User: The target is glutaredoxin from Fructobacillus: MLKLYTRRTCAECAATKLYLKTKKVDYEEISLDKNPDLYDRFKAEGKKRTPIVESSIGDWLGFSPKKLSEYAQSLS

The starting binder is a nanobody: QLQLVESGGGLVQAGGSLRLSCTASGSTYLMGWFRQGPGKEREFVAVIRVSDGTPYYVDSVKGRFTISRDNAKNTLYLQMNSLKSEDTAVYYCAANKSPYSDEIYWGKGTRVTVSS

This is the structural model for those sequences.
């Protein structure tokens, strides 16, 4: 299942959720606002752009319609 | 309840242009366009962040489509140039009301037909 790490004031996070809901793709959302130590660890790894996405086809940062489409196709 | 009303669809020859409009009944945070072609799933076209106008596009429309917004009219636009038969679809306006909301509002759609 795709994991989506999000922030409250993150337009790309909202765009990613809109995409996934439209495609009826299941995902787990994890709030970085509620997990500041986790976000600090991501930043230490150089992952500063949100959403941070972890999936079976690989990981990426930010809103990526290309990667989201590839992921959705991998499920069929 | 946020209401979204699309307009501007129609029949156009390949290579032509159309401009779609979507008027929102209230405040929005993110607005965008999705489309559904014959026998296809609804697909992402473009979104815009309302506060600063930052746009995002699917690769297949980059350079041909421009998303924009008139804040005074609370209206979202999609300028579609160099239209192809593959762009034939019902175009839906979508929005949310805040970065904190999971609720997505949809318009009823406007039909665009591109003839060869």
């Amino acid at each position: 299942m795709l994991k989506l790490y999000t922030r409250r004031t993150c337009a790309e996070c909202a765009a990613t959720k809109l995409y996934l809901k439209t495609k009826k793709v299941d995902y787990e959302e994890i709030s970085l606002d509620k997990n500041p130590d986790l976000y600090d660890r991501f930043k230490a790894e150089g992952k500063k752009r949100t959403p941070i996405v972890e999936s079976s086809i690989g990981d990426w940062l930010g809103f990526s319609p290309k990667k989201l489409s590839e992921y959705a196709q991998s499920l069929s | 309840q946020l209401q979204l009303v699309e307009s501007g669809g129609g029949l156009v020859q390949a290579g032509g242009s159309l401009r779609l409009s979507c008027t929102a009944s209230g405040s929005t945070y993110l607005m965008g366009w999705f489309r559904q072609g014959p026998g296809k799933e609804r697909e992402f076209v473009a979104v815009i962040r309302v506060s600063d106008g930052t746009p995002y596009y699917v690769d297949s429309v980059k350079g041909r489509f421009t998303i924009s917004r008139d804040n005074a009219k609370n209206t979202l636009y999609l300028q579609m140039n160099s239209l192809k038969s593959e762009d034939t679809a019902v175009y839906y306006c979508a929005a949310n009301k805040s970065p904190y909301s999971d609720e997505i509002y949809w318009g009823k759609g406007t039909r665009v037909t591109v003839s060869s």

Where do they meet?

Advisor: The binder covers the target's helical residues from Ala11 to Lys23, the preceding loop at Arg8 and Thr9, and a patch at Phe63 and Pro65. All structures and outcomes here are predicted, not measured. Numbering runs sequentially along each chain and follows no antibody scheme.

User: Binder Leu30 rests against target Ala14 and Ala15. Briefly, how does Leu30Tyr change binding?

Advisor: It erodes predicted binding, so the starting sequence remains the working design. The variant cannot be placed reliably on the target. Tyrosine may be too bulky where two small alanines let the helix come close.

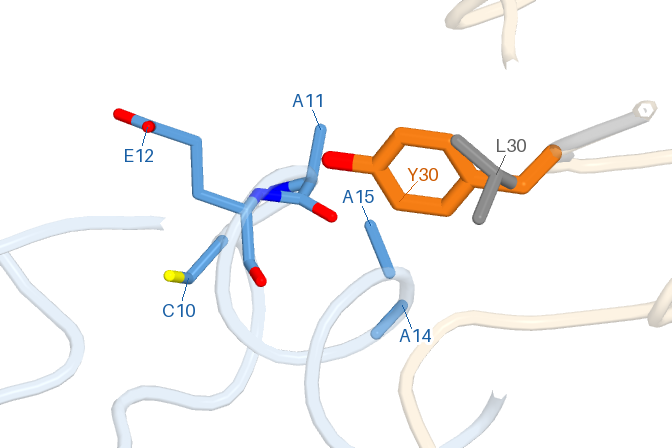
Leu30Tyr overlaid on the earlier pose, with the old side chain gray, the new one orange, and target Cys10, Ala11, Glu12, Ala14 and Ala15 blue. Only one of the repeated predictions is pictured each time, with dashes for its possible hydrogen bonds; only those that persist from model to model count as bonds in the text.

User: Binder Tyr29 touches target Ala11 and Ala14 and hydrogen-bonds to the Ala11 backbone. Would switching to Tyr29Trp improve the binder?

Advisor: Yes, a large predicted improvement, and this becomes the working design. Tryptophan gives up the hydrogen bond but keeps both alanines and reaches target Thr9 and Cys10. Binder Asp102 also gains contact with target Lys17. The broader ring probably helps by covering the junction of loop and helix.

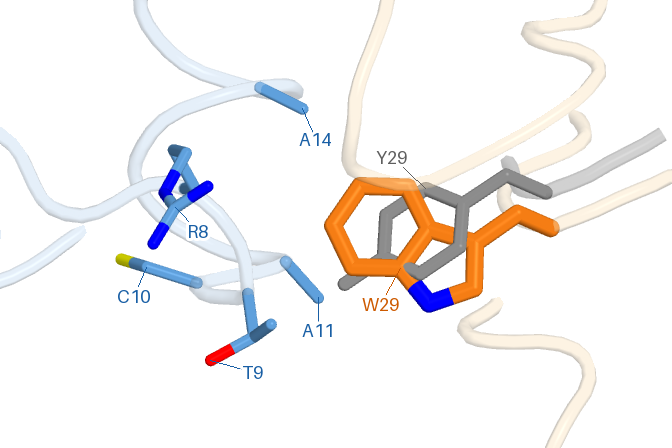
Tyr29Trp beside target Arg8, Thr9, Cys10, Ala11 and Ala14.

User: Binder Trp29 now spans target Thr9, Cys10, Ala11 and Ala14. Does Trp29Phe compromise binding?

Advisor: Yes, it is predicted to, so tryptophan stays. Phenylalanine keeps the other partners but loses Thr9, suggesting that a single ring covers too little. Elsewhere, binder Glu43 gains a salt bridge to target Lys23, while binder Asp102 leaves target Lys17.

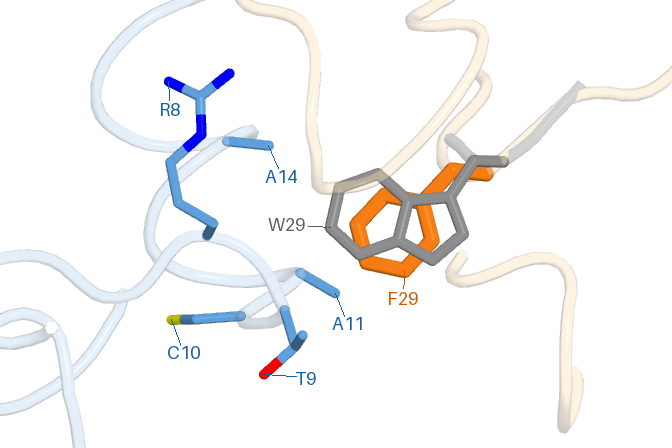
Trp29Phe beside target Arg8, Thr9, Cys10, Ala11 and Ala14.

User: Binder Ile104 lies against target Leu18 and Lys21. What is the verdict on Ile104Leu?

Advisor: Strongly detrimental in the prediction, so isoleucine stays. No dependable pose emerges. Both residues are hydrophobic and equal in size, so the fit may depend on where the side chain branches.

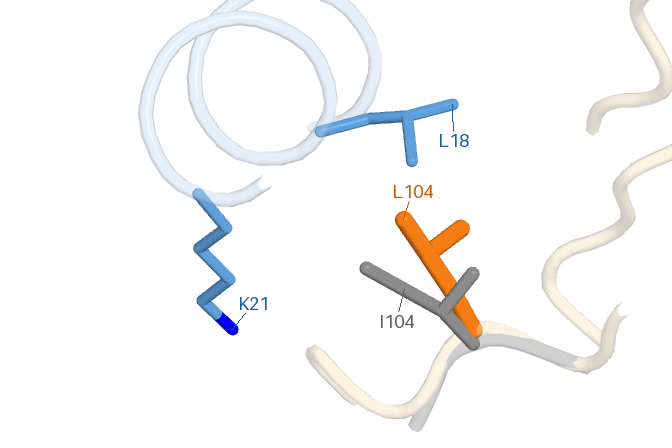
Ile104Leu overlaid on the earlier pose, with target Leu18 and Lys21.

User: Binder Asn96 only grazes target Ala14. Would Asn96Ile make binding worse or better?

Advisor: Better, as modelled, and Ile96 joins Trp29 in the working design. Isoleucine also just brushes Ala14, and binder Asp102 loses its packing against target Lys17, so the contacts do not explain the gain. A nonpolar residue may simply suit the space beside alanine.

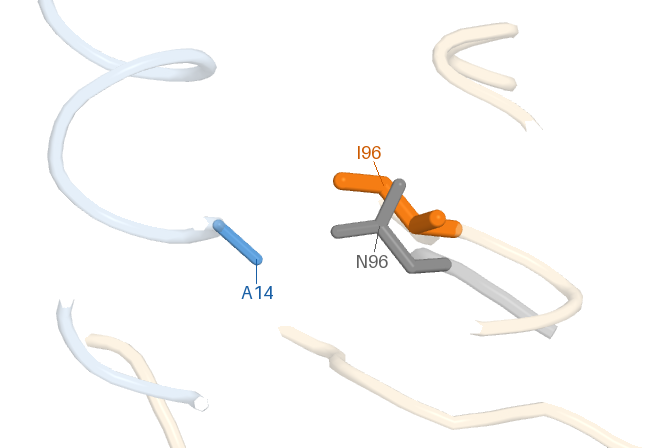
Asn96Ile next to target Ala14.

User: In this design, binder Trp29 contacts target Thr9, Cys10 and Ala14, and binder Leu30 meets target Ala14 and Ala15. How does Trp29Tyr + Leu30Met look for binding?

Advisor: Poor; predicted binding deteriorates sharply, and neither mutation is kept. The binder's placement becomes uncertain. Losing tryptophan plausibly contributes, given the earlier comparison with tyrosine, but methionine's effect cannot be separated out.

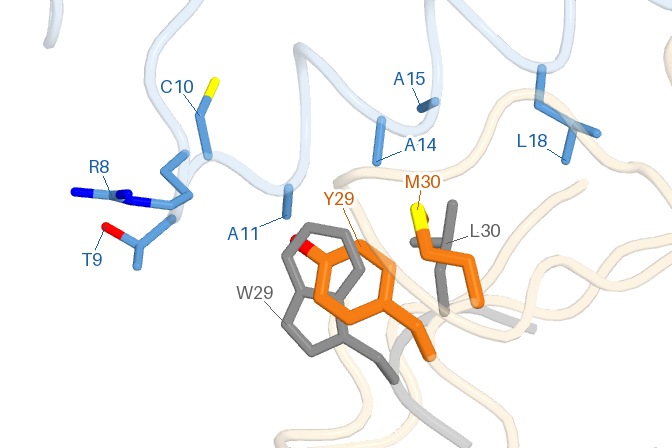
Trp29Tyr + Leu30Met with target Arg8 to Ala11, Ala14, Ala15 and Leu18.

User: Binder Lys97 has no lasting contact with the target. What does Lys97Arg do to binding?

Advisor: It weakens computed binding, so lysine stays. Arginine keeps the positive charge and likewise finds no consistent partner, leaving the decline unexplained by contacts.

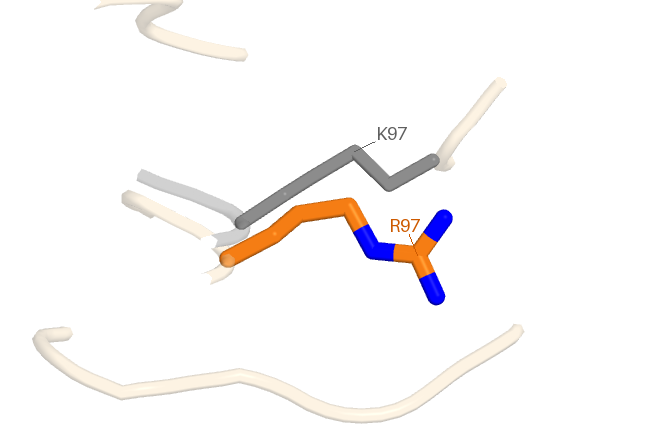
Lys97Arg, with no target residue near enough to draw.

User: Binder Tyr100 leans on target Arg8. Would Tyr100Asp be an improvement on the working design?

Advisor: No, a major predicted setback, and tyrosine is retained. Aspartate forms a salt bridge with Arg8, but that apparently cannot replace the ring's packing. Exposed charge pairs often yield little because water already solvates both partners well.

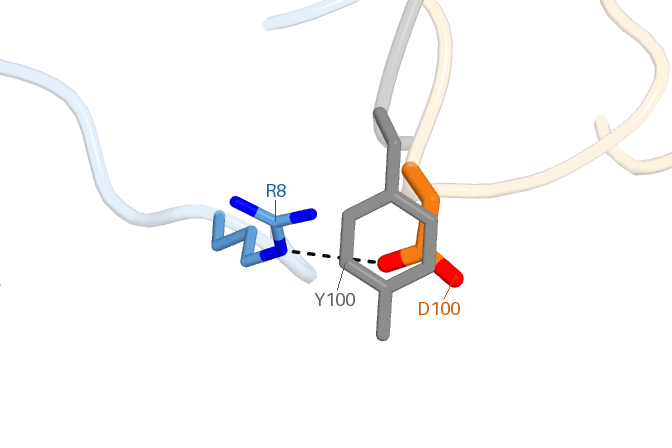
Tyr100Asp next to target Arg8.

User: Does Tyr100Glu, replacing that same ring against target Arg8, compromise binding?

Advisor: Yes, severely, according to the prediction, so Tyr100 stays. This variant has no trustworthy pose. With both the shorter and the longer acid faring badly, Arg8 seems better served by a broad aromatic face than by an opposite charge.

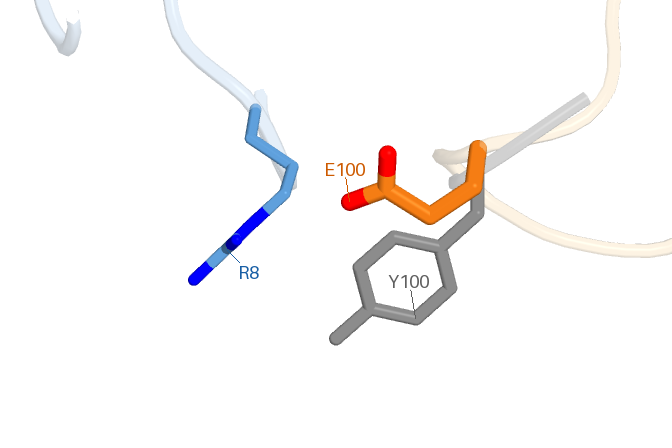
Tyr100Glu overlaid on the earlier pose, with target Arg8.

User: Binder Pro55 makes no regular target contact, and binder Ile96 just skims target Ala14. Verdict on Pro55Ala + Ile96Tyr?

Advisor: Beneficial for predicted binding, and both enter the working design. Tyr96 packs against target Ala14 and Leu18 and hydrogen-bonds to the Ala14 backbone. Ala55 finds no steady partner, and binder Ile104 loses contact with target Lys21. Tyrosine's reach to the helix is a plausible explanation, but neither mutation appears alone, so the credit belongs to the pair.

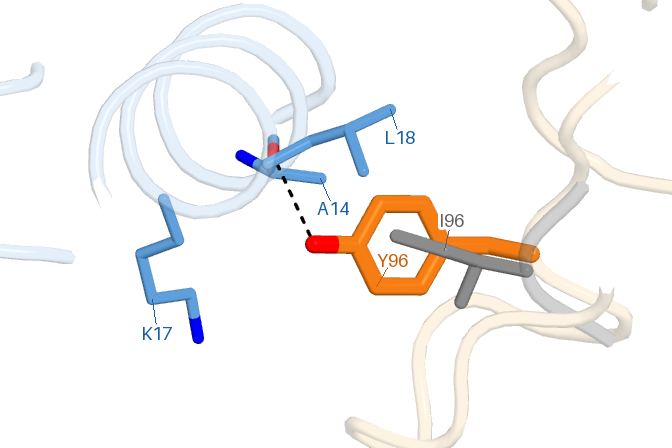
Ile96Tyr beside target Ala14, Lys17 and Leu18.

User: Binder Asp102 now forms a salt bridge with target Lys17 and sits near the like charge of target Glu29. Would Asp102Glu bind worse or better?

Advisor: Much worse, by prediction, so aspartate remains. Glutamate keeps both the salt bridge and the unfavorable neighbor, so the contacts offer no explanation. Its longer, more flexible side chain might be costlier to hold in place.

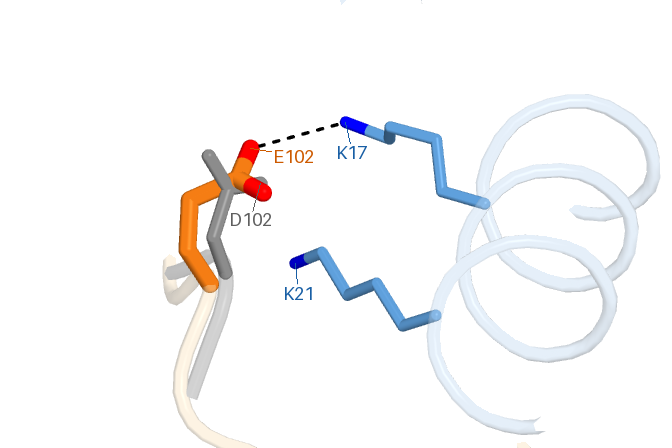
Asp102Glu beside target Lys17 and Lys21.

User: Binder Pro99 sits against target Thr9. How does Pro99Leu look?

Advisor: Poor; modelled binding falls steeply, and proline is kept. Leucine only brushes target Arg8 and Thr9, and binder Trp29 loses its own contact with Thr9. Proline restricts the backbone, so it may hold the binder's loop in a shape that fits here.

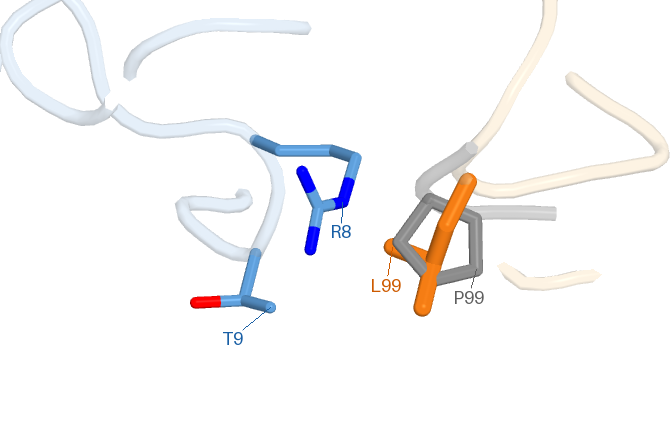
Pro99Leu beside target Arg8 and Thr9.

User: How does Pro99Gln, at the same contact with target Thr9, change binding?

Advisor: It greatly erodes predicted binding, so Pro99 stays. Glutamine still packs against Thr9, so that contact alone seems insufficient. The decline with both a polar and a nonpolar replacement fits a role for proline's rigidity.

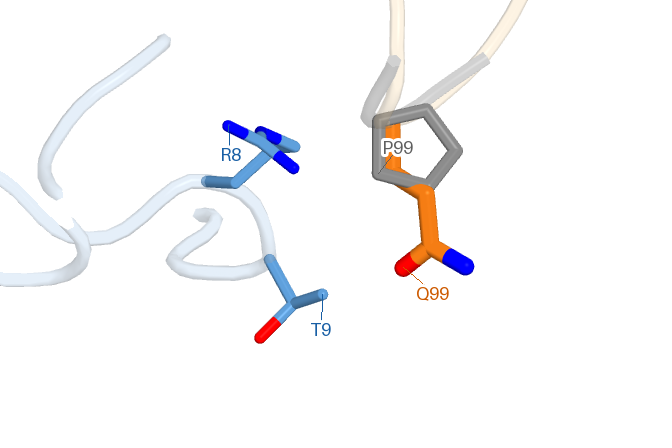
Pro99Gln beside target Arg8 and Thr9.

User: Binder Trp29 currently covers target Thr9, Cys10, Ala11 and Ala14. Would moving to Trp29Gln improve things?

Advisor: No, a large setback is expected, and tryptophan remains. No convincing bound arrangement appears. A flexible, polar amide probably cannot cover these small residues as the flat indole ring does.

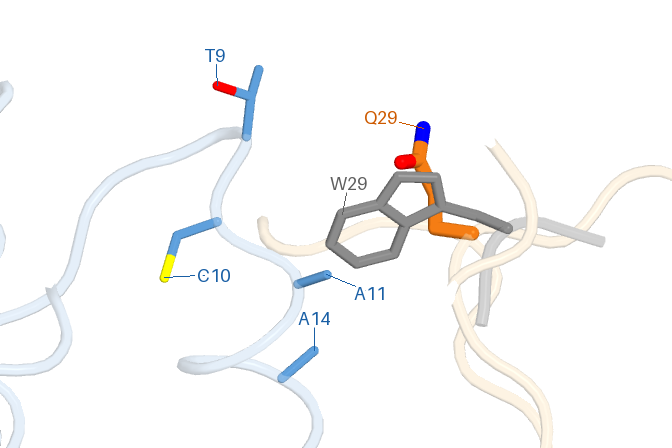
Trp29Gln with target Thr9, Cys10, Ala11 and Ala14.

User: Binder Leu30 touches target Ala14 and Ala15, while binder Tyr56 lies against target Glu12 and Phe63. Does Leu30Tyr + Tyr56Phe compromise binding?

Advisor: Yes, predicted binding suffers heavily, and the working design is unchanged. The pose is too uncertain to read contacts from. Leu30Tyr is unfavorable alone in the starting design and may crowd the helix here too. The effect of removing the Tyr56 hydroxyl is not isolated.

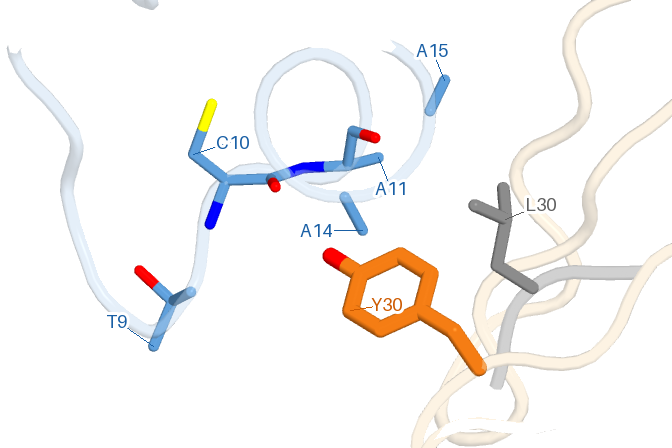
Leu30Tyr with target Thr9, Cys10, Ala11, Ala14 and Ala15.

User: Binder Val50 has no consistent partner on the target. What is the verdict on Val50Thr?

Advisor: Detrimental, as computed, so valine stays. Threonine makes no lasting contact either, so the interface gives no direct reason. Replacing a methyl with a hydroxyl could disturb the binder's own packing.

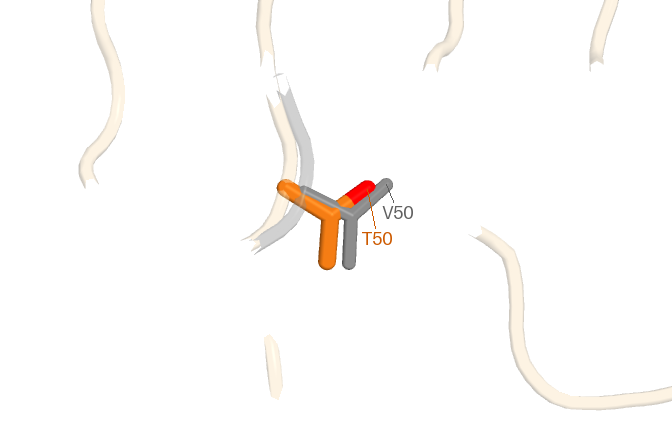
Val50Thr, with no target residue near enough to draw.

User: Binder Trp29 lies over target Thr9, Cys10, Ala11 and Ala14, and binder Arg49 also touches Ala11. Would Trp29Tyr + Arg49Met make binding worse or better?

Advisor: Far worse in the prediction, and neither is adopted. The variant has no reliable placement. The smaller ring at position 29 is again a likely contributor, while the part played by Arg49Met is unresolved.

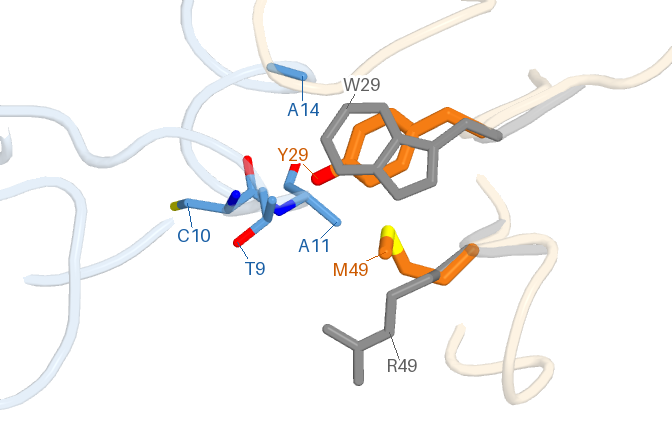
Trp29Tyr + Arg49Met overlaid on the earlier pose, with target Thr9, Cys10, Ala11 and Ala14.

User: Which design ranks best overall?

Advisor: The one carrying Tyr29Trp + Pro55Ala + Asn96Tyr relative to the start. Its predicted binding is far better than the starting design's, with moderate confidence in the modelled interface.

Its sequence is: QLQLVESGGGLVQAGGSLRLSCTASGSTWLMGWFRQGPGKEREFVAVIRVSDGTAYYVDSVKGRFTISRDNAKNTLYLQMNSLKSEDTAVYYCAAYKSPYSDEIYWGKGTRVTVSS

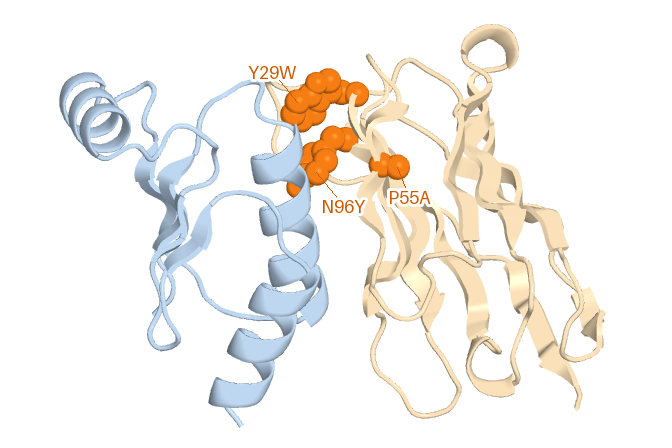
The whole final complex, with the target pale blue, the binder pale orange, and the changed side chains Trp29, Ala55 and Tyr96 as orange spheres.

User: What does this target want from a binder?

Advisor: The predictions favor closely fitted aromatic and nonpolar side chains along the target's helix and the loop before it. Binder position 29 does best with tryptophan, covering target Thr9, Cys10, Ala11 and Ala14. Beside it, leucine at 30 suits target Ala14 and Ala15. Tyrosine at 96, favored together with Ala55, reaches the target's Ala14 backbone and Leu18, which binder Ile104 also touches. At the target's Arg8 and Thr9 loop, the preference is for a rigid proline at binder position 99 and an aromatic ring at 100, while the short acid Asp102 pairs with target Lys17.

Binder Phe34, Arg42 and Trp106 extend the modelled interface around target Leu18 and Thr22, and binder Phe44, Val47 and Tyr56 gather around target Phe63. None of these is varied alone, so their preferences remain open.

The predictions argue against smaller side chains at binder position 29, tyrosine at 30, leucine or glutamine at 99, and acids at 100, even when a salt bridge forms. They also counsel caution with conservative swaps: Ile104Leu and Asp102Glu carry large predicted costs, and Lys97Arg and Val50Thr lose ground without any steady contact with the target.